# Designing a nanobody against acyl carrier protein phosphodiesterase

A loop tyrosine, flanked by an arginine and an aspartate, marks this site on acyl carrier protein phosphodiesterase from Gammaproteobacteria. It offers a binder both an aromatic surface and a hydrogen-bonding group, while neighbouring helices add polar and hydrophobic side chains.

Target sequence: MNWLAHTLLSKNNIEYQLGNVLADPLRGAAWKGASQSLIEGMKMHKAIDKFTDKHPVLTLSKSKLGSKGHLKGVVLDLLYDHFLSQNWQAYCRYDLTDFLLVFNRKAFVSSRDYPDKAKRIVSRMAETNLLGNYQTFNGLIIALERIDQRLSARTHARETATQYLPVLEQHYDDLKADFTAFFPELVVYFKNHQLGSANNHCLL

Starting nanobody: EVQLVESGGGLVQAGGSLGLSCSASGLTVSDYDNGWYRQAPGKQREFVARINRYGSTYYADTVKGRFTISRDNAKNTVYLQMNSLKPEDTAVYYCSSQSVDLGDYWGQGTLVTVSS

Backbone model:
Amino acid sequence: MNWLAHTLLSKNNIEYQLGNVLADPLRGAAWKGASQSLIEGMKMHKAIDKFTDKHPVLTLSKSKLGSKGHLKGVVLDLLYDHFLSQNWQAYCRYDLTDFLLVFNRKAFVSSRDYPDKAKRIVSRMAETNLLGNYQTFNGLIIALERIDQRLSARTHARETATQYLPVLEQHYDDLKADFTAFFPELVVYFKNHQLGSANNHCLL
Amino acid sequence: EVQLVESGGGLVQAGGSLGLSCSASGLTVSDYDNGWYRQAPGKQREFVARINRYGSTYYADTVKGRFTISRDNAKNTVYLQMNSLKPEDTAVYYCSSQSVDLGDYWGQGTLVTVSS
Repeated sequence: MNWLAHTLLSKNNIEYQLGNVLADPLRGAAWKGASQSLIEGMKMHKAIDKFTDKHPVLTLSKSKLGSKGHLKGVVLDLLYDHFLSQNWQAYCRYDLTDFLLVFNRKAFVSSRDYPDKAKRIVSRMAETNLLGNYQTFNGLIIALERIDQRLSARTHARETATQYLPVLEQHYDDLKADFTAFFPELVVYFKNHQLGSANNHCLL
Repeated sequence: EVQLVESGGGLVQAGGSLGLSCSASGLTVSDYDNGWYRQAPGKQREFVARINRYGSTYYADTVKGRFTISRDNAKNTVYLQMNSLKPEDTAVYYCSSQSVDLGDYWGQGTLVTVSS
């Protein structure tokens, strides 16, 4: 799952949510003086990724993208956040626009004292409403293009994220069905997890 | 002081209809997402219906096509029209006003009993 899912699969605490988002770009390492809630969010990110990567539905979805490729996981994570955005009302008790408005405001304020790398990531995410851009297929295309812009020249020559667009379109409904089967299990996993919560969250 | 007060609960025959009301004071319903939840004896509270502050509506699969949520901003009141009622709809029904920024508020509940 990508950053949007990680903000929802979190305790209702901005530091926890930011830890859950920042785990990948910071390689799971919090800085000295990071709050306990931020550290818990980073650990929950790892637990969500481990649960997701081992799940049979994710294996099925990856097979629909083809037999080869190093970028299939990243592409699928973005596609699942796109499906989450489109069906947000089934999983969150707040409207997506309102959820993100409050998240972005709190994220910007909370990150003022973060180290430069973390502050820059959070500020850019909040100022551009990055997590709100997944709702349309065009928003998904732009997200895939941004991945390609960050690829090394060698990787770009062998594989791009945007090369998957035809197969995503071909299997769109099948992949959406996979998400719909998978995501409720991930929600239950979060609610029952030691680092998660049955009650302190924005999920339905 | 915020208060949400449900009314309209009662006993109804299967296949019948019932209208619930939720009158709000201390908050303005148009600033919130307004919803109905229900809890049957021995079960967890479950989502029934929601109308967001933009007027879009959402329903649990178990009630789609039978229940209609609406809101009257002038009366500061939220409604749930329940048609084609079934015994499994028997529960205490709670209204809720929910905002990620302003907080969540709940009514005390109104009992709906659907007899066969």

All structures here are computer models, and the effects on binding are predicted by scoring them, not measured. Numbering runs sequentially along each chain rather than following an antibody scheme. Every substitution is in the binder, and each variant is compared with the running best, initially the starting nanobody.

## 1. p.Asp33Glu + p.Tyr58Asp + p.Val100Ile

Binder Asp33, in CDR1, hydrogen-bonds to the backbone of target Asp95, and binder Tyr58, in CDR2, rests against target Gln89. In CDR3, Val100 touches target Tyr94, Asp98 and Val102. What happens when positions 33 and 100 grow and an acid replaces the ring at 58?

Result: The variant ranks far lower, and the model cannot place it reliably. Losing the ring may matter, but the three effects cannot be separated.

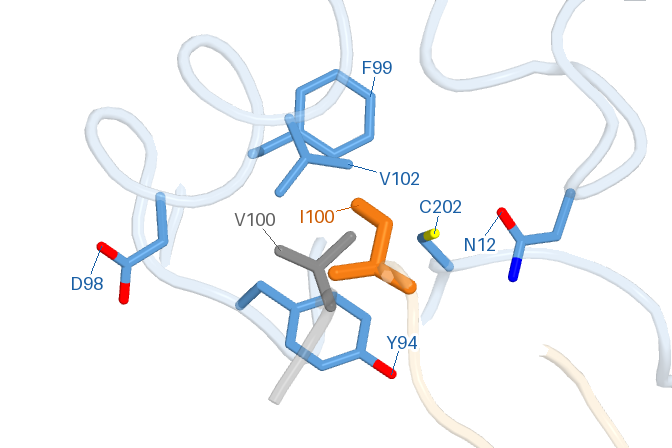
Binder p.Val100Ile is shown with the old side chain gray and the new one orange, beside target Tyr94, Asp98, Phe99 and Val102 in blue. Each close-up shows one of several predicted models, with close polar atoms joined by dashes; only those that persist from model to model count as bonds in the text.

## 2. p.Arg53Ile + p.Tyr58Thr + p.Val100Phe

Binder Arg53, in CDR2, forms a salt bridge with target Asp98. Binder Tyr58 meets target Gln89, and binder Val100 sits between target Tyr94 and Val102. How do smaller, uncharged CDR2 residues fare alongside a ring at 100?

Result: The combination is predicted to impair binding severely, and no dependable pose emerges. A lost salt bridge, reduced packing at 58 and crowding at 100 are all possible causes.

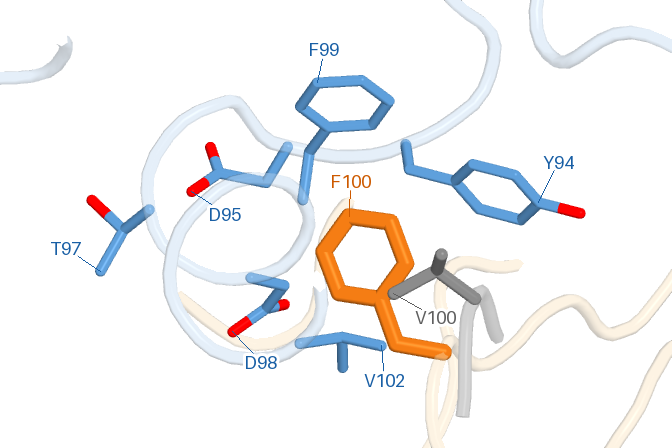
Binder p.Val100Phe is overlaid on the earlier pose, near target Tyr94, Asp98, Phe99 and Val102.

## 3. p.Arg50Phe + p.Asp101Thr + p.Asp104Phe

Binder Arg50, in CDR2, hydrogen-bonds to target Gln89. The CDR3 acids Asp101 and Asp104 pair with target Arg105 and Arg93, respectively. Can neutral side chains stand in for these charges?

Result: By the score, this variant is greatly inferior. Its placement is uncertain, but neither threonine nor phenylalanine can form a salt bridge, which may contribute.

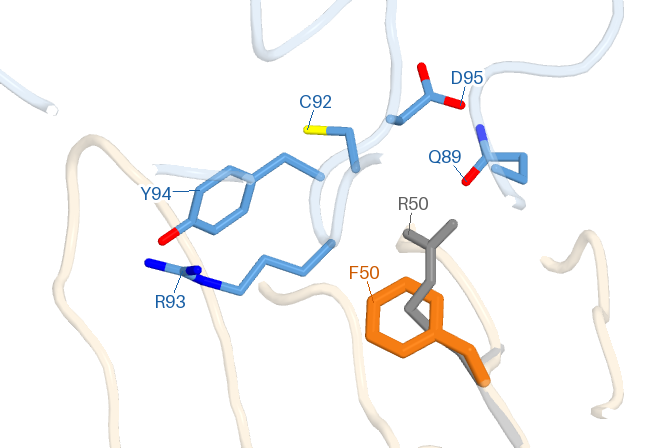
Binder p.Arg50Phe is overlaid on the earlier pose, near target Gln89, Cys92 and Arg93.

## 4. p.Gln98Glu

Binder Gln98, in CDR3, lies against target Arg93. What does exchanging its amide for a carboxylate do?

Result: The substitution is predicted to be helpful and joins the running best. Binder Glu98 keeps the packing, adds a salt bridge to target Arg93 and touches target Tyr94. The likely benefit is a complementary charge with almost no change in shape.

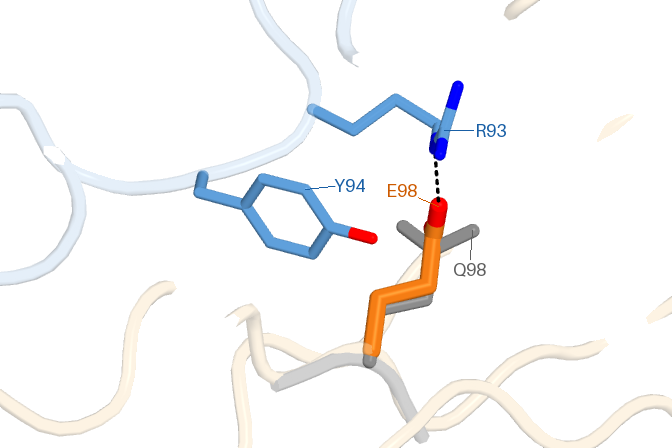
Binder p.Gln98Glu appears beside target Arg93 and Tyr94.

## 5. p.Thr57Ile + p.Ser99Asp + p.Val100Ile

Binder Thr57, in CDR2, has no consistent target contact. In CDR3, Ser99 grazes target Tyr94, against which binder Val100 packs. What follows from introducing two isoleucines and an acid?

Result: Together they are predicted to be very harmful. Without a trustworthy pose, contacts cannot show which substitution is responsible.

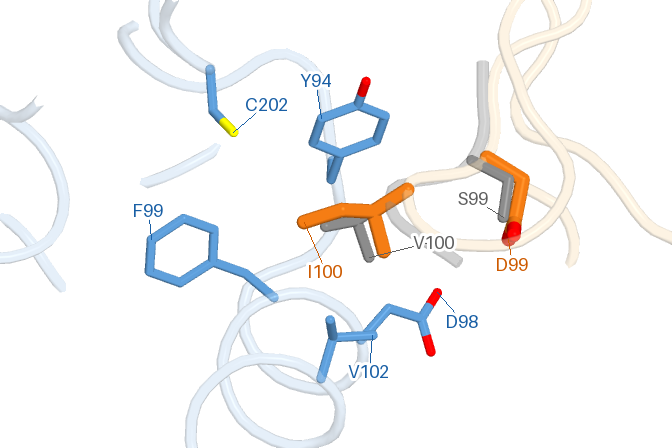
Binder p.Val100Ile + p.Ser99Asp is shown with target Tyr94, Asp98, Phe99 and Val102.

## 6. p.Arg50Gly + p.Tyr58Phe + p.Val100Ala

In the running best, Arg50 hydrogen-bonds to the backbone of target Gln89 and Cys92. Binder Tyr58 covers target Gln89 and Ala90, and binder Val100 touches target Tyr94, Asp98 and Val102. How does trimming all three affect the design?

Result: It falls far below the running best, with no clear binding position. The missing arginine hydrogen bonds and the smaller hydrophobic surface at 100 are plausible reasons, though neither is isolated.

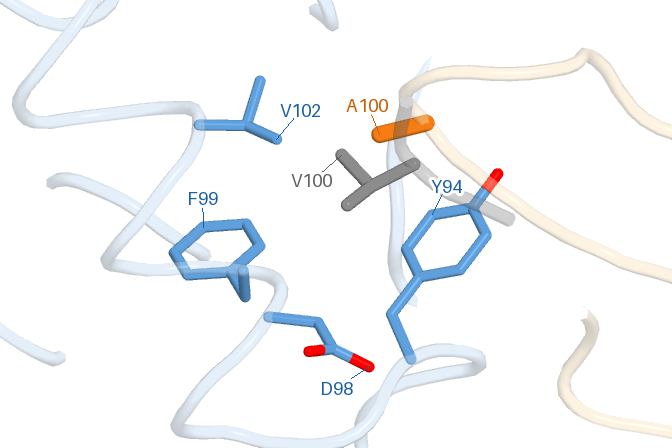
Binder p.Val100Ala is overlaid on the earlier pose, among target Tyr94, Asp98, Phe99 and Val102.

## 7. p.Tyr54Arg + p.Ser99Asp + p.Asp101Tyr

Binder Tyr54, in CDR2, leans on target Asp95 and hydrogen-bonds to target Asp98. Binder Ser99 brushes target Tyr94, while binder Asp101 touches target Val102 and pairs with target Arg105. What if CDR2 gains a positive charge and the acid shifts from 101 to 99?

Result: Predicted binding is greatly impaired, and the pose is unresolved. Removing the acidic partner of target Arg105 may be part of the cost.

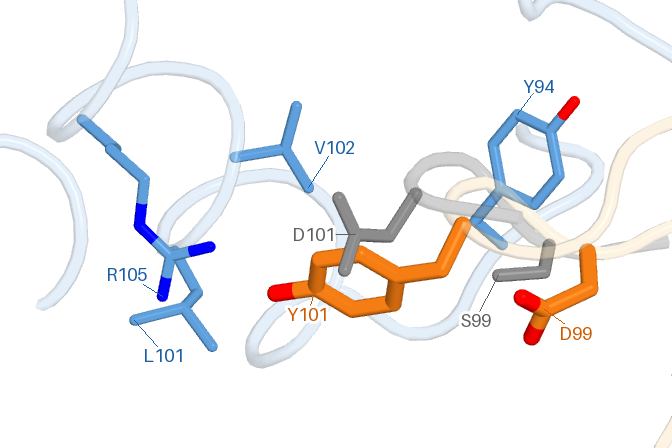
Binder p.Asp101Tyr + p.Ser99Asp appears with target Tyr94, Val102 and Arg105.

## 8. p.Asp33Ser + p.Arg53Lys + p.Tyr54Thr

All three binder residues lie near target Asp98: Asp33 brings a like charge, Arg53 a salt bridge and Tyr54 a hydrogen bond. How does this acidic patch respond to smaller side chains?

Result: The changes are predicted to be harmless but bring no gain, so they are not kept. Binder Lys53 preserves the salt bridge, Ser33 only skims target Arg93, and binder Thr54 makes no steady contact. Binder Asn52 gains packing against target Asp95. That contact and reduced repulsion may offset the lost hydrogen bonds.

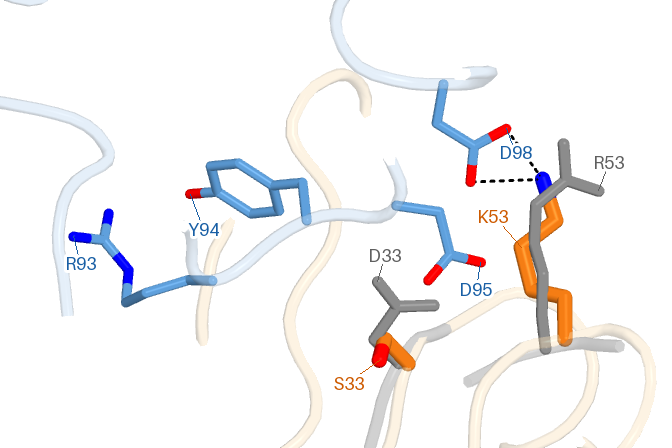
Binder p.Asp33Ser + p.Arg53Lys is shown with target Arg93, Tyr94, Asp95 and Asp98.

## 9. p.Tyr58Glu

Binder Tyr58 lies over the helical target residues Gln89 and Ala90. Can a flexible acid take its place?

Result: This substitution alone is predicted to be highly harmful and leaves no reliable pose. The uncharged patch probably suits a broad ring better than a carboxylate, which is costly to remove from water. The same reasoning could apply to binder Asp58 in variant 1.

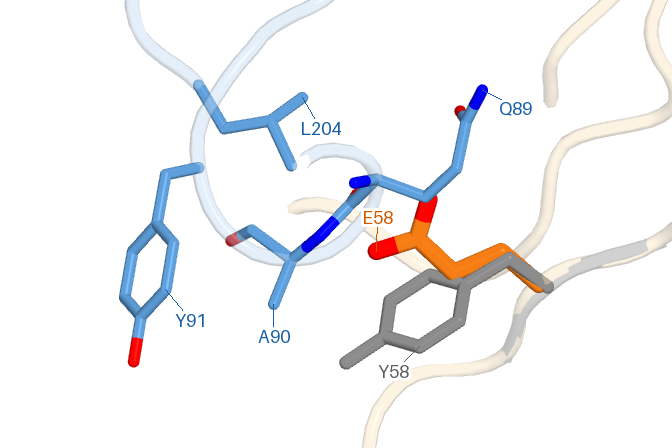
Binder p.Tyr58Glu is overlaid on the earlier pose, near target Gln89, Ala90 and Leu204.

## 10. p.Tyr54Leu + p.Asp101Arg + p.Asp104Ser

Binder Tyr54 contacts target Asp95 and Asp98, and binder Asp101 pairs with target Arg105. Binder Asp104 bridges to target Arg93 and hydrogen-bonds to target Tyr94. What comes of a leucine at 54, a reversed charge at 101 and a neutral 104?

Result: The variant ranks much lower and cannot be positioned with confidence. As in variant 3, two salt-bridging acids disappear, and here binder Arg101 may also repel target Arg105.

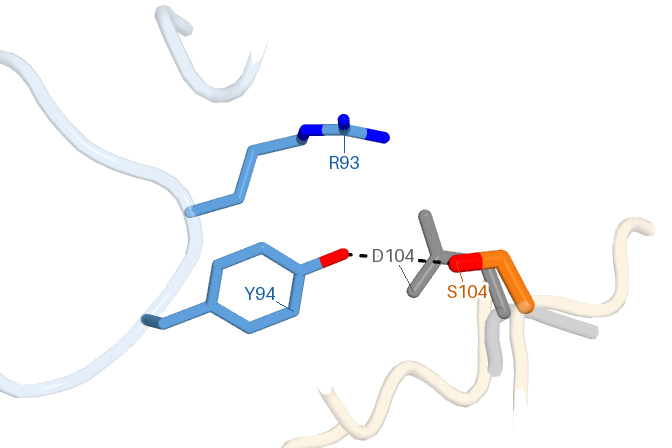
Binder p.Asp104Ser appears beside target Arg93 and Tyr94.

## 11. p.Tyr58Phe

Binder Tyr58 contacts target Gln89 and Ala90. Does its hydroxyl matter?

Result: The rank is essentially unchanged, and the running best keeps its tyrosine. Binder Phe58 still rests on target Gln89, although the contact with target Ala90 drops out. Together with variant 9, this suggests that the ring is the useful part.

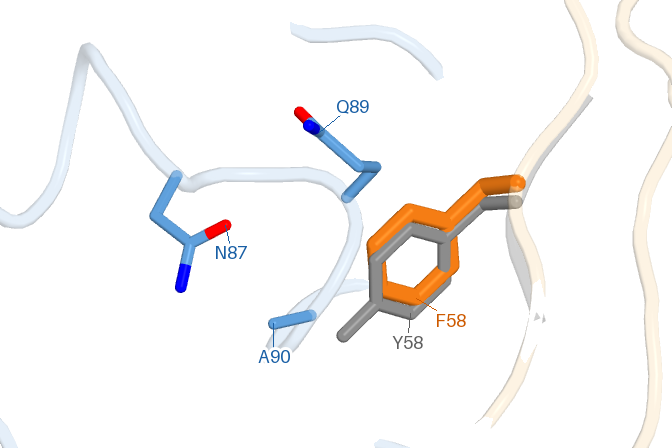
Binder p.Tyr58Phe is shown with target Asn87, Gln89 and Ala90.

## 12. p.Glu98Ala + p.Val100Ile + p.Asp101Glu

Binder Glu98 and Asp101 pair with target Arg93 and Arg105, respectively, while binder Val100 touches target Tyr94, Asp98 and Val102. What happens when the acid at 98 goes and the other two side chains lengthen?

Result: The variant is neither superior nor inferior by the score and is not carried forward. Binder Ala98 touches target Tyr94 but forms no salt bridge. Binder Ile100 additionally reaches target Phe99, and binder Glu101 keeps the bridge to target Arg105. Added packing may balance the lost charge pair, though contacts also shift elsewhere, with framework Phe47 moving from target Leu204 to Gln89.

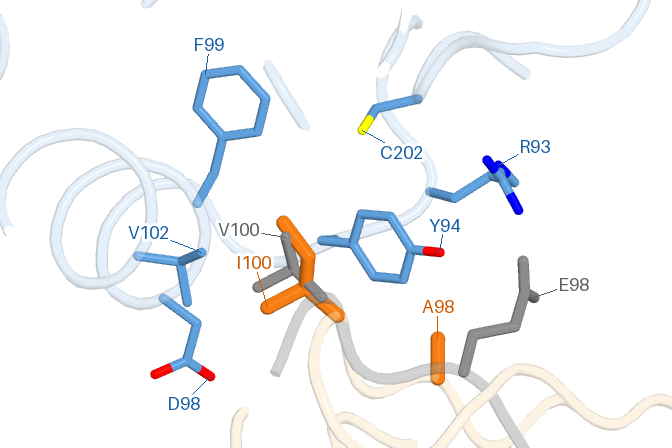
Binder p.Val100Ile + p.Glu98Ala appears with target Arg93, Tyr94, Phe99 and Val102.

## 13. p.Thr57Ile + p.Tyr58Phe + p.Val100Ile

Binder Thr57 has no steady partner, and Tyr58 covers target Gln89 and Ala90. Binder Val100 meets target Tyr94, Asp98 and Val102. What is the effect of making all three more hydrophobic?

Result: The set is predicted to improve binding and becomes the running best. Binder Ile57 still lacks a steady contact, Phe58 keeps both of the tyrosine's partners, and Ile100 extends to target Phe99. Binder Glu98 stops touching target Tyr94. Fuller hydrophobic packing at 100 is a plausible contributor, but no variant tests it alone.

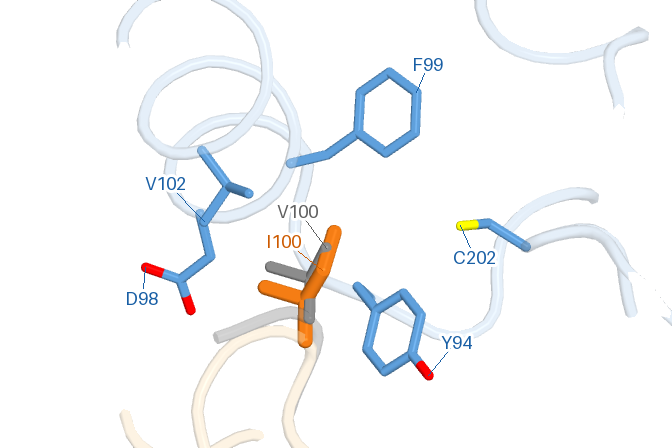
Binder p.Val100Ile is shown among target Tyr94, Asp98, Phe99 and Val102.

## 14. p.Ser99Asp

Binder Ser99 makes only glancing contact with target Tyr94. What does an acid do here on its own?

Result: It is predicted to be very harmful and is not kept. Binder Asp99 still only grazes target Tyr94. Packing is lost between binder Tyr54 and target Asp95, and between binder Ile100 and target Asp98. Extra negative charge in an already acidic neighbourhood may be unfavorable, but the contacts do not fully explain so large a drop.

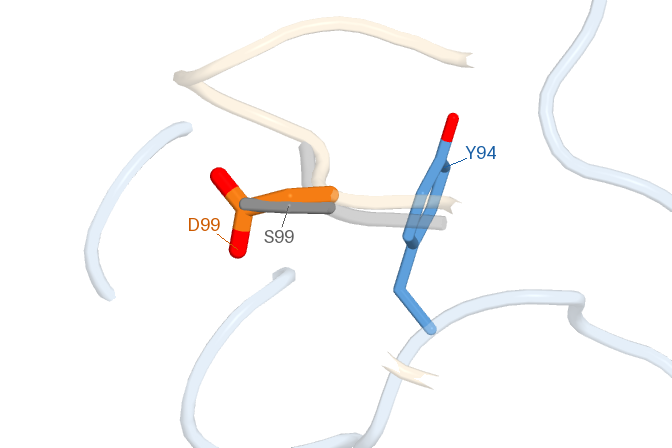
Binder p.Ser99Asp appears beside target Tyr94.

## 15. p.Asp33Ile + p.Ser99Asp + p.Asp101Glu

Binder Asp33 sits near the like charge of target Asp98. Binder Ser99 brushes target Tyr94, and binder Asp101 pairs with target Arg105. How does the acid at 99 fare alongside a hydrophobic 33 and a longer 101?

Result: The variant ranks higher, and all three substitutions are kept. Binder Ile33 packs against target Tyr94, and binder Glu101 touches target Val102 while keeping its salt bridge. Binder Arg50 and Asn52 gain packing against target Gln89 and Asp95, respectively. However, binder Asp99 lies near target Asp98, and binder Tyr54 loses its contacts.

Removing the acid at 33 may make one at 99 tolerable, or the new packing may outweigh its cost. Either way, a higher-ranking combination can include a substitution that ranks poorly alone.

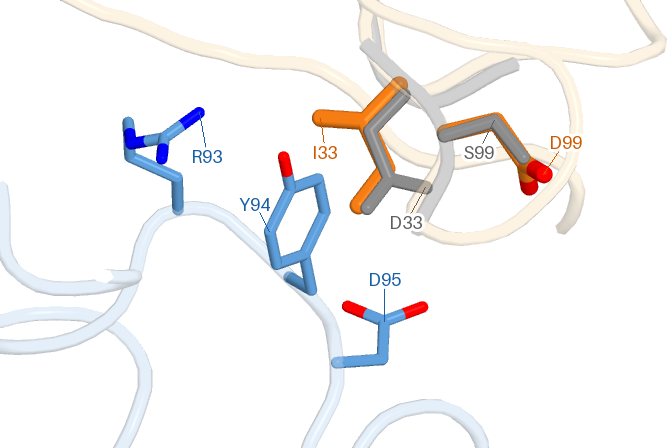
Binder p.Asp33Ile + p.Ser99Asp is shown with target Arg93, Tyr94 and Asp95.

## The resulting design

Variant 15 is the best overall, ranking far above the start with a confidently modelled interface. It carries p.Asp33Ile + p.Thr57Ile + p.Tyr58Phe + p.Gln98Glu + p.Ser99Asp + p.Val100Ile + p.Asp101Glu.

Final sequence: EVQLVESGGGLVQAGGSLGLSCSASGLTVSDYINGWYRQAPGKQREFVARINRYGSIFYADTVKGRFTISRDNAKNTVYLQMNSLKPEDTAVYYCSSEDIELGDYWGQGTLVTVSS

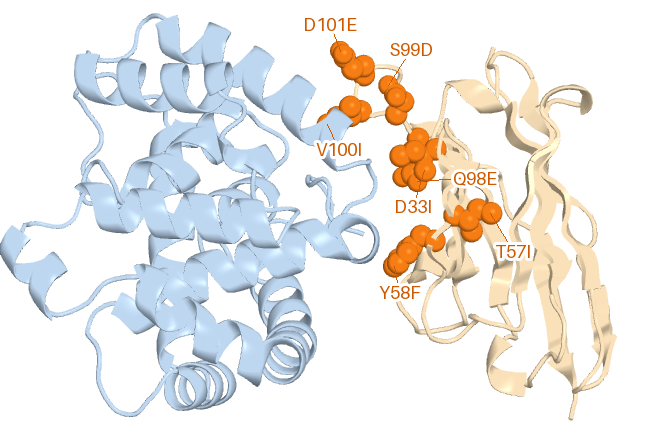
The whole final complex is shown with the target pale blue, the binder pale orange and the side chains that differ from the start as orange spheres.

## What this target wants from a binder

The predictions favor CDR3 acids facing the target's arginines: binder Glu98 and Asp104 for target Arg93, and either aspartate or glutamate at binder 101 for target Arg105. Of these, only Glu98 has its benefit isolated. Around target Tyr94, Phe99 and Val102, the higher-ranking designs use branched hydrophobic side chains, with isoleucine at binder 33 and 100.

In CDR2, the predictions favor an aromatic ring at 58, either tyrosine or phenylalanine, over target Gln89. The best design also keeps Arg50 for hydrogen bonds to the target backbone, Asn52 for target Asp95, and a positive charge at 53 for target Asp98. Binder Tyr54 appears more dispensable.

The clearest things to avoid are an acid at binder 58 and an aspartate added alone at binder 99. Every variant that removes binder Arg50, the positive charge at 53 or the acid at 101 or 104 also ranks far lower, although each carries other substitutions that may share the blame.